# Fitting an antibody to a helical surface of a mite protein

The antibody Fv studied here covers a largely helical surface of the COX assembly mitochondrial protein from Sarcoptes scabiei, where charged and nonpolar side chains lie close together. All structures and effects described are computed, not measured.

Target: MPEVINHSDDDLLHRKGDPNDRSLRRIEVNVSIAKIVRERSKNVKCAEYKKAFHQCYLDHPLQMFFMCQKESRAFRDCVEKWFFDKNFNEECKEIYLKHRSEFRKTGIPQPIDFNT

Starting binder: VH: EVKLHQSGAELVNPGASVKISCKAPGYIFNTNAMEWVKQRPGHGLEWIGEINPGLGTINYNEKFKDKATFTADTSSNTAYMQLSSLTSDDSAVYYCAKDMFLYWGQGTTVTVSS VL: DIELTQSPSSMYASLGERVTITCKASQDIENQLNWFQQKPGKSPKTLIYHADKLKDGVPSRFSGSGSGQDYSLIISSLEFEDMGIYYCLQNDINPVTFGGGTKLELK

Here is the predicted structure of the unmutated complex.
Amino acid sequence: MPEVINHSDDDLLHRKGDPNDRSLRRIEVNVSIAKIVRERSKNVKCAEYKKAFHQCYLDHPLQMFFMCQKESRAFRDCVEKWFFDKNFNEECKEIYLKHRSEFRKTGIPQPIDFNT
Amino acid sequence: EVKLHQSGAELVNPGASVKISCKAPGYIFNTNAMEWVKQRPGHGLEWIGEINPGLGTINYNEKFKDKATFTADTSSNTAYMQLSSLTSDDSAVYYCAKDMFLYWGQGTTVTVSS
Amino acid sequence: DIELTQSPSSMYASLGERVTITCKASQDIENQLNWFQQKPGKSPKTLIYHADKLKDGVPSRFSGSGSGQDYSLIISSLEFEDMGIYYCLQNDINPVTFGGGTKLELK
């Protein structure tokens, strides 16, 4: 995958402000929520395609480049499909806002779960 | 290096409209907003707004919300900006940008004739 | 809107000189500041993002520093190809805003 700006998972949440505020800073939209979309598309929406590709890799560790192209393409196509899904993107935005609100209320950091 | 490719220069009449395109690689097109910027000599740079194809959101700079209209075609990884009711003040170089302004297009010059 | 004030508006410098350009924001922008270079007739080229992170492919003589409202771009040893106009932009809160630019000319 070509480069995307890498921010640590510990820096995903914007921690200052009113727990009930729903406005988003530019980095929250373009980095934090975007990461949630990418990881959940891979691990939740495309989990079976990911498993199939991983199993092919395990079956052909020296030749995966040549032996697993079909599985790789299927996984990539699934992930790309979910990038365009408006409802999925809105769901990921709500996940972010809920975690941000909880942190602003309690001061207790909780990691965002990319597997549910 | 990521390359954003914009459509070519436009010479247009006052009162007309123009539509500028900006194509990005697919892996980056979907994950963040496409930004649009206007540059005129003596006026610096101005953010026109952005379209986020993934979130389906559009944010205009208030100054440009009656001038610019953003659309996107996800099948071609191309964003569009339409400028309407053109006047001489709309003569400028227009840029697209992506990934929080890490990558810039080559620019599209719009010239509004008399 | 967040105002960005660049200083100086223009300057002359000699090859090998250390150059510092500043950008002051009207409020805390939490390091969401980019620096970019533009040569005449050319598109912008990003140098620094997130206040102090060097974009891949940009020479290491460029660096950024600052936090809060006060930011600087530093060229440690000026080279001929560094002539052009330098801009900051704040990337924190819509609308995105730009500094007025700093024209850097060879002395």

Numbering is sequential along each chain. Binder residues are marked heavy or light; unmarked residues belong to the target. Each variant is built on and compared with the baseline, the best design so far.

## 1. Heavy Y27Q, N32F and L55F

Heavy Y27Q, N32F and L55F are predicted to leave binding about unchanged. In CDR-H2, heavy F55 retains the leucine's contacts with V29 and N89 and adds I33, E90 and K93. In CDR-H1, heavy Q27 gains M1 and heavy F32 gains V4. Broader contact brings no net benefit, and the baseline stays.

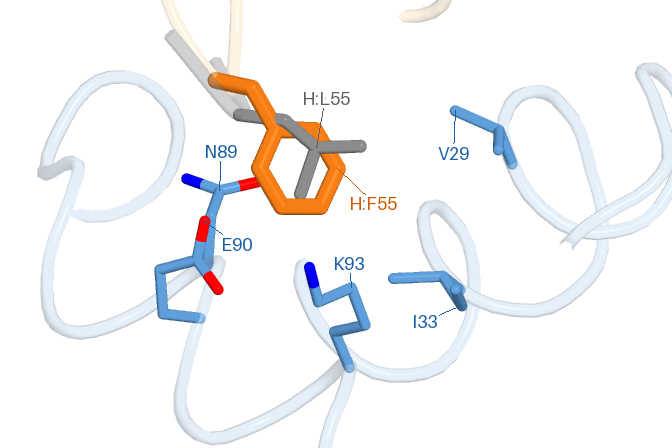
Heavy L55F beside V29, I33, N89, E90 and K93, with the old side chain gray, the new orange and target residues blue. Dashes in these pictures mark polar contacts in a single prediction; only those that persist from model to model count as bonds in the text.

## 2. Heavy D99Q and light D92E

Compared with the baseline, heavy D99Q with light D92E is predicted to reduce affinity. In CDR-L3, the longer light E92 preserves a salt bridge to R25 but loses the backbone hydrogen bond to R26. Heavy 99 loses its faint contact with the target's N-terminus, and light E30 releases H14 and R25. Conserving charge need not conserve geometry.

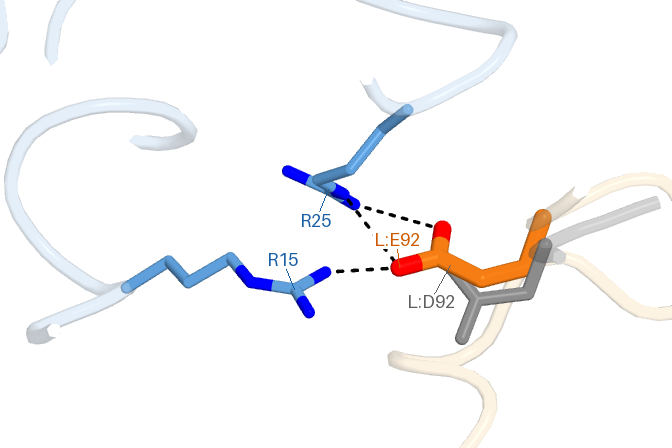
Light D92E near R15 and R25.

## 3. Heavy D99R and light I93Q

Heavy D99R with light I93Q gives a large predicted affinity loss. Heavy D99, in CDR-H3, grazes E3, V4 and I5, whereas arginine finds no stable partner. Light 93 remains marginal to R25 and R26. Charge reversal may disturb the loop, since heavy Y27 and light Y49 also lose their N-terminal contacts.

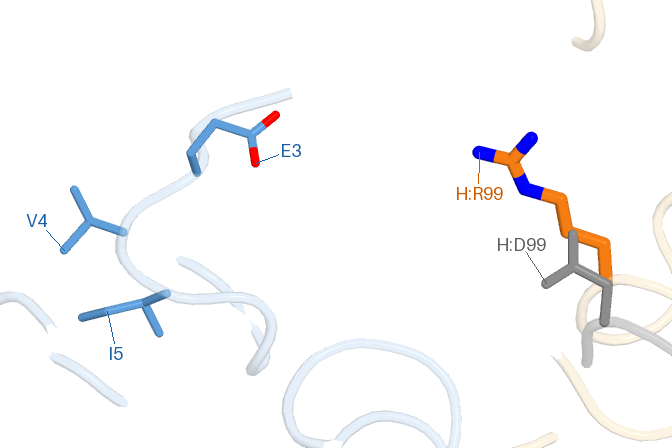
Heavy D99R near E3, V4 and I5.

## 4. Heavy N30P, N32F and L55F

With heavy N30P, N32F and L55F, predicted affinity rises. Heavy P30 still rests on F83 and F84, heavy F32 moves from N30 to A34, heavy F55 covers I33, N89 and K93, and heavy F29 gains F83. Variant 1 shares both new phenylalanines, so proline may help by shaping CDR-H1, although that variant also differs at heavy 27. This becomes the baseline.

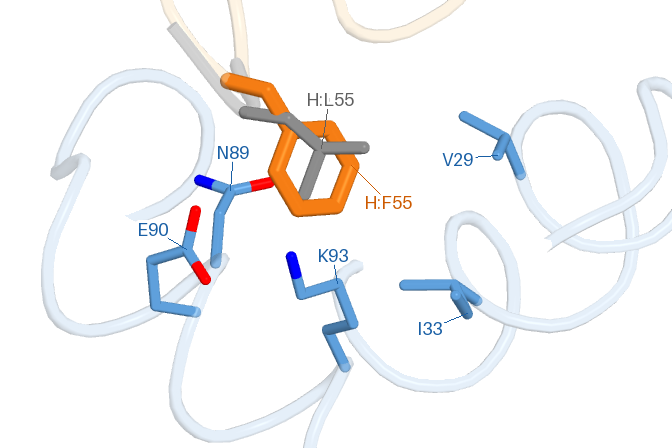
Heavy L55F among V29, I33, N89, E90 and K93.

## 5. Heavy F101I and Y103G

Heavy F101I and Y103G are predicted to weaken binding sharply. Originally, heavy F101 brushes R26 and heavy Y103 hydrogen-bonds to the E3 backbone. The variant cannot be placed reliably on the target; the two rings may support CDR-H3 itself.

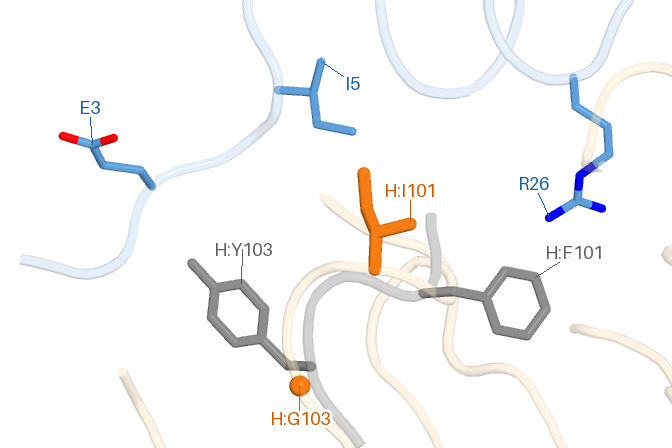
Heavy F101I and Y103G, overlaid on the earlier pose, near E3, I5 and R26.

## 6. Light N91W and D92Y

Light N91W with D92Y is predicted to reduce affinity greatly. The substitutions remove an amide that hydrogen-bonds to R26 and a carboxylate that pairs with R25, and no dependable binding mode emerges. Bulky rings probably suit these arginines less well than compact polar groups.

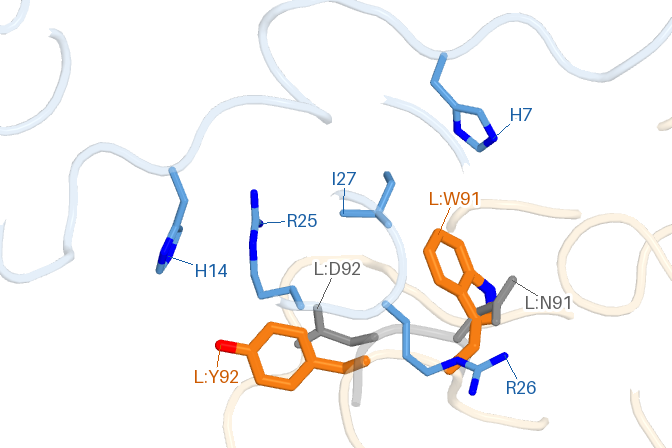
Light N91W and D92Y near R25, R26 and I27.

## 7. Heavy F55I and light D92E

Heavy F55I with light D92E brings a large predicted loss. The binder shifts, and heavy 55 exchanges I33 and K93 for A34 and V37, while heavy F29 and F32 lose their hold on F83 and A34. Light E92 keeps both polar interactions this time, which suggests that disrupted heavy-chain packing contributes.

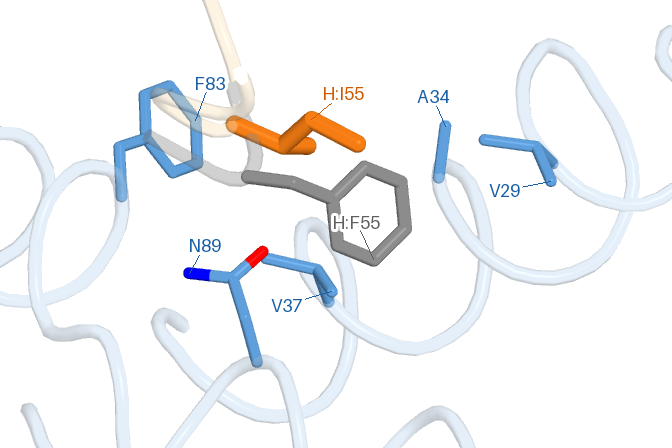
Heavy F55I near A34, V37 and N89, with the old binder overlaid on the new pose.

## 8. Heavy Y27Q and N52L

With heavy Y27Q and N52L, modelled affinity increases. Heavy 27 gives up its contact with P2, and heavy 52 only skims V29 before and after, so their own contacts do not explain the gain. In this new baseline, heavy F32 lies against V29, A34, V37, F83 and N89.

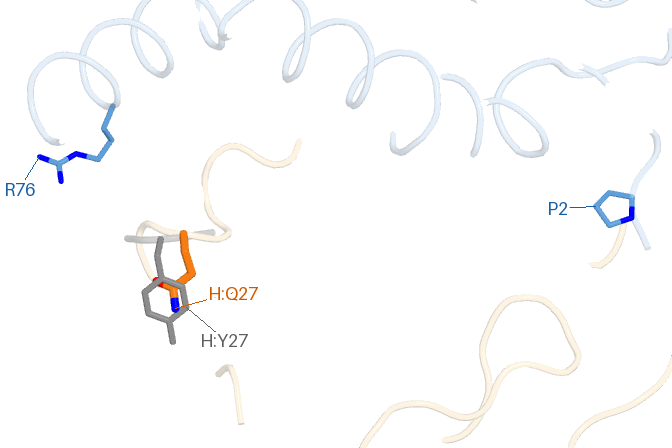
Heavy Y27Q with P2 and R76.

## 9. Heavy A33P and E50K

Heavy A33P and E50K are predicted to weaken binding severely, leaving no trustworthy pose. Lysine puts a positive charge where heavy E50 forms a salt bridge with R26, making repulsion a likely cause. Proline may also distort the backbone beside target N30.

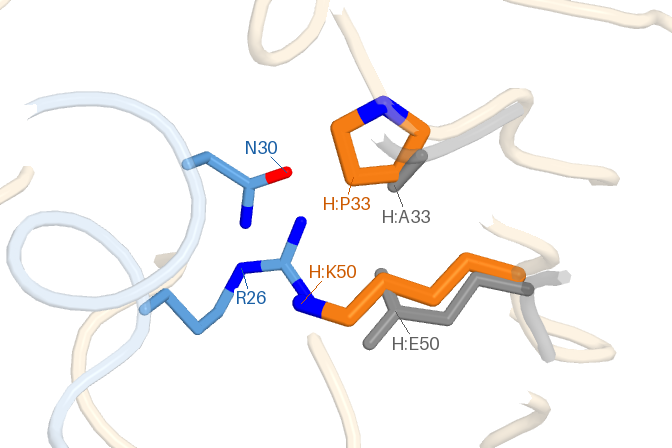
Heavy E50K and A33P, overlaid on the earlier pose, near R26 and N30.

## 10. Heavy F32N and F55W, light I93G

Heavy F32N and F55W with light I93G are predicted to lower affinity greatly. Heavy N32 touches only N30, abandoning the ring's broad, mostly nonpolar patch. Heavy W55 trades E90 for V29, and light G93 no longer reaches R25. Lost packing at heavy 32 is a plausible contributor.

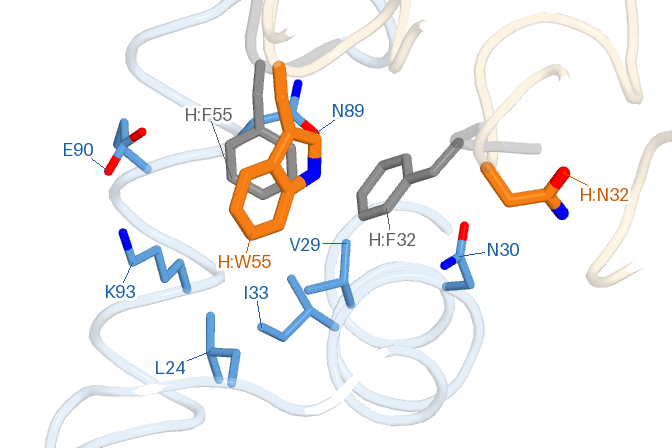
Heavy F55W and F32N near V29, N30, I33, N89 and K93.

## 11. Heavy Q27Y, P30N, F32N and F55L

Restoring four starting residues through heavy Q27Y, P30N, F32N and F55L causes a large predicted loss. The binder repositions. Heavy N30 swaps packing on F83 and F84 for a hydrogen bond to E80, heavy N32 scarcely engages, and heavy L55 retains only N89. Heavy L52 remains, so it cannot sustain the improvement alone.

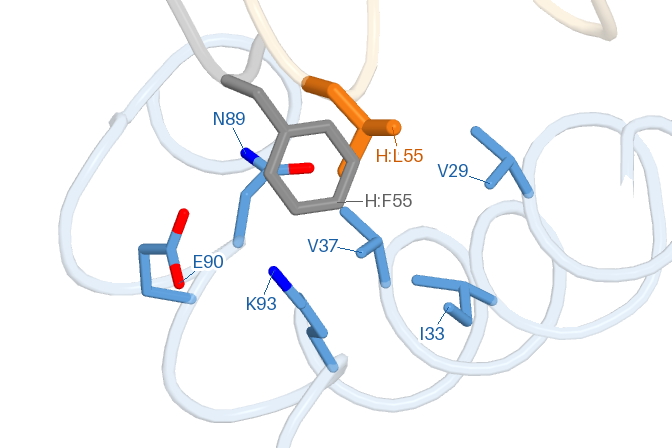
Heavy F55L near I33, N89, E90 and K93.

## 12. Heavy T31V and F32L

With heavy T31V and F32L, predicted affinity falls. Heavy V31 settles against F83, but heavy L32 holds none of the phenylalanine's contacts. Hydrophobicity alone seems insufficient at heavy 32; the ring's reach and flat face probably matter.

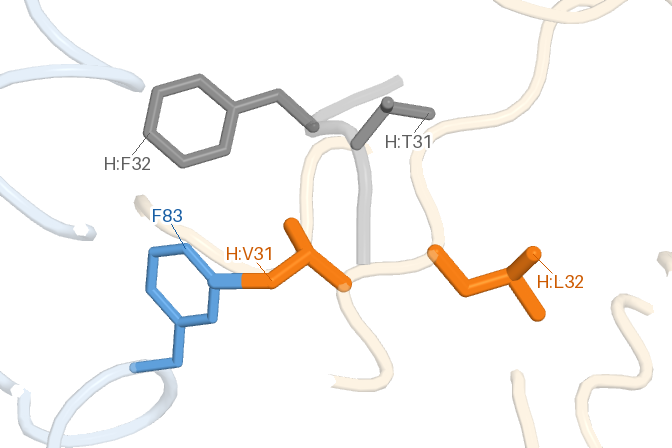
Heavy F32L and T31V near F83, with the old binder overlaid on the new pose.

## 13. Heavy G54V and F55G, light E30R

Heavy G54V and F55G with light E30R are predicted to weaken binding. The binder shifts: heavy 54 and 55 now meet F83, while their contacts with I33, N89 and K93 disappear. In CDR-L1, light R30 replaces a salt bridge to R25 with adjacent like charges, which a new backbone hydrogen bond may not offset.

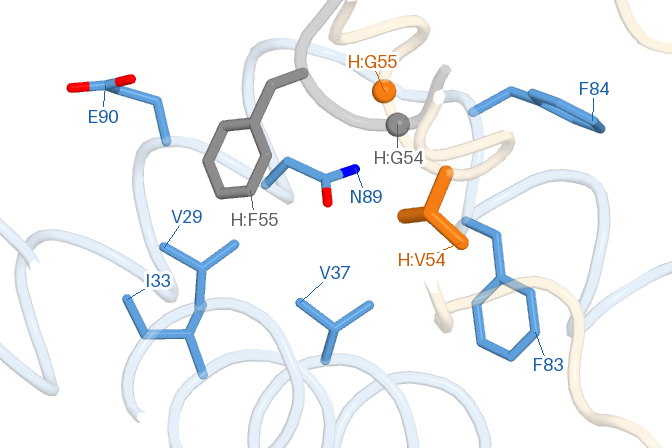
Heavy F55G and G54V near I33, F83 and N89.

## 14. Heavy G54Y and light Q32W

Heavy G54Y with light Q32W is predicted to reduce affinity sharply. The new rings add contacts with F83 and H7, respectively, but the binder moves and heavy F32 loses A34 and F83. As in variant 13, a side chain at heavy 54 may compete for F83.

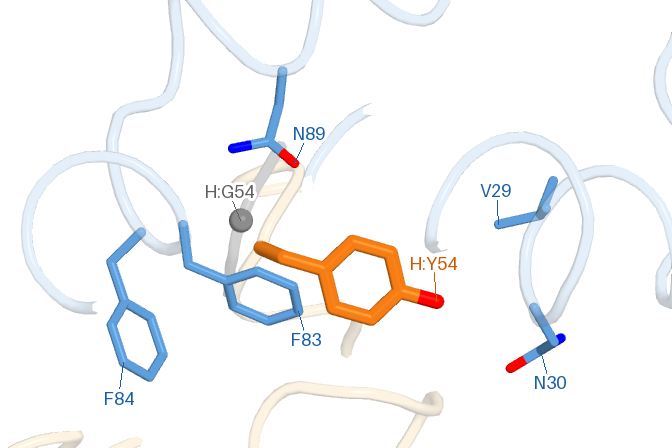
Heavy G54Y near F83, F84 and N89.

## 15. Heavy F32L, E50T and F55W, light E30R

Heavy F32L, E50T and F55W with light E30R give a large predicted loss. In an altered pose, heavy L32 again lacks a stable partner, and heavy W55 contacts only V29 and I33. Heavy T50 reduces the R26 salt bridge to a hydrogen bond, while light R30 faces the like-charged R25. Any of these could contribute.

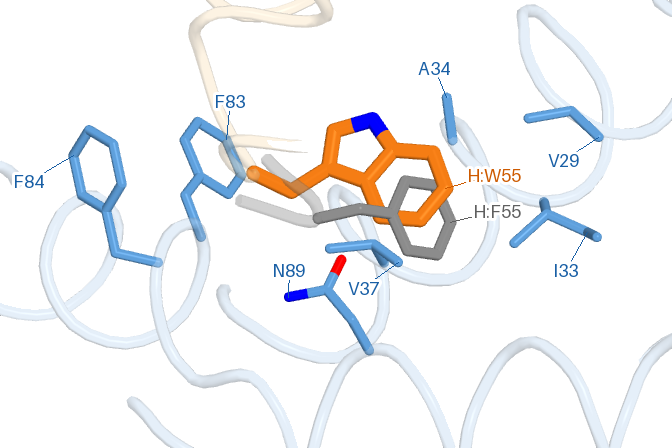
Heavy F55W near V29, I33 and N89, with the old binder overlaid on the new pose.

## 16. Heavy I28T and L102N, light K55E and I93M

With heavy I28T and L102N and light K55E and I93M, predicted affinity increases. Only light 93 changes its direct contacts: flexible methionine lies against R25, which isoleucine merely grazes. Heavy P30 also gains E80. This packing may help, but no substitution is tested alone. All four carry forward.

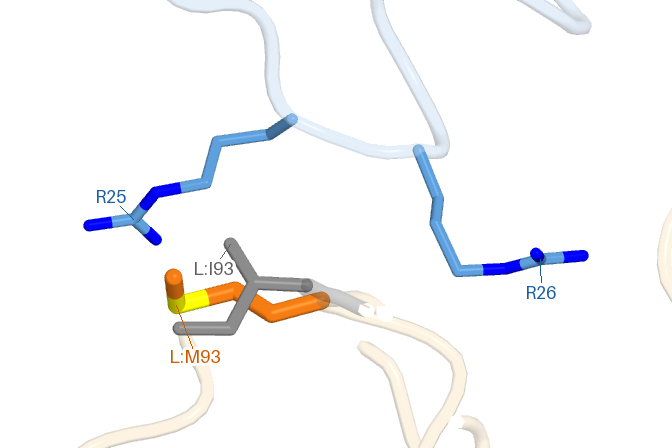
Light I93M beside R25 and R26.

## What the target wants

Variant 16 is the best design, with a confidently modelled interface and predicted binding far stronger than at the start. It carries heavy Y27Q, I28T, N30P, N32F, N52L, L55F and L102N, plus light K55E and I93M.

Final binder: VH: EVKLHQSGAELVNPGASVKISCKAPGQTFPTFAMEWVKQRPGHGLEWIGEILPGFGTINYNEKFKDKATFTADTSSNTAYMQLSSLTSDDSAVYYCAKDMFNYWGQGTTVTVSS VL: DIELTQSPSSMYASLGERVTITCKASQDIENQLNWFQQKPGKSPKTLIYHADKLEDGVPSRFSGSGSGQDYSLIISSLEFEDMGIYYCLQNDMNPVTFGGGTKLELK

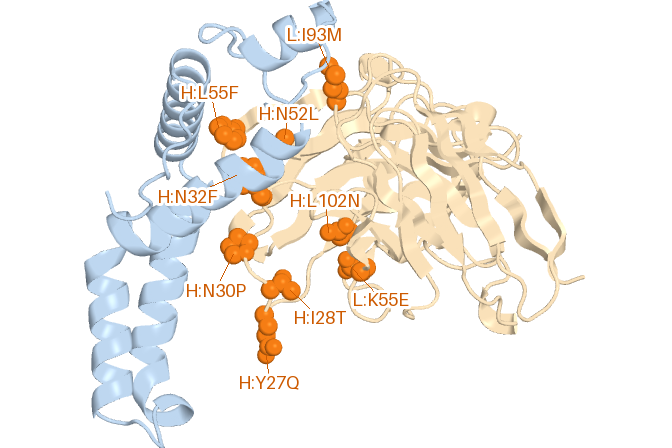
The final complex, with the target pale blue, the binder pale orange and changed side chains as orange spheres.

The predictions favor acidic and polar partners for the target's arginines. Heavy E35 and E50 form salt bridges with R26, light N91 and N94 hydrogen-bond to it, and heavy M100 and light V96 pack against it. Light D92 pairs with R25, with light M93 alongside.

On the neighboring helical surface, they favor rings: heavy F29 and P30 against F83, heavy F32 against V29, A34 and F83, and heavy F55 across I33, N89 and K93.

Because the substitutions come in groups, the cautions are inferences. The predictions favor keeping heavy G54, D99, F101 and Y103, and avoiding positive charges beside R25 and R26, bulky rings at light 91 and 92, and replacement of phenylalanine at heavy 32 or 55.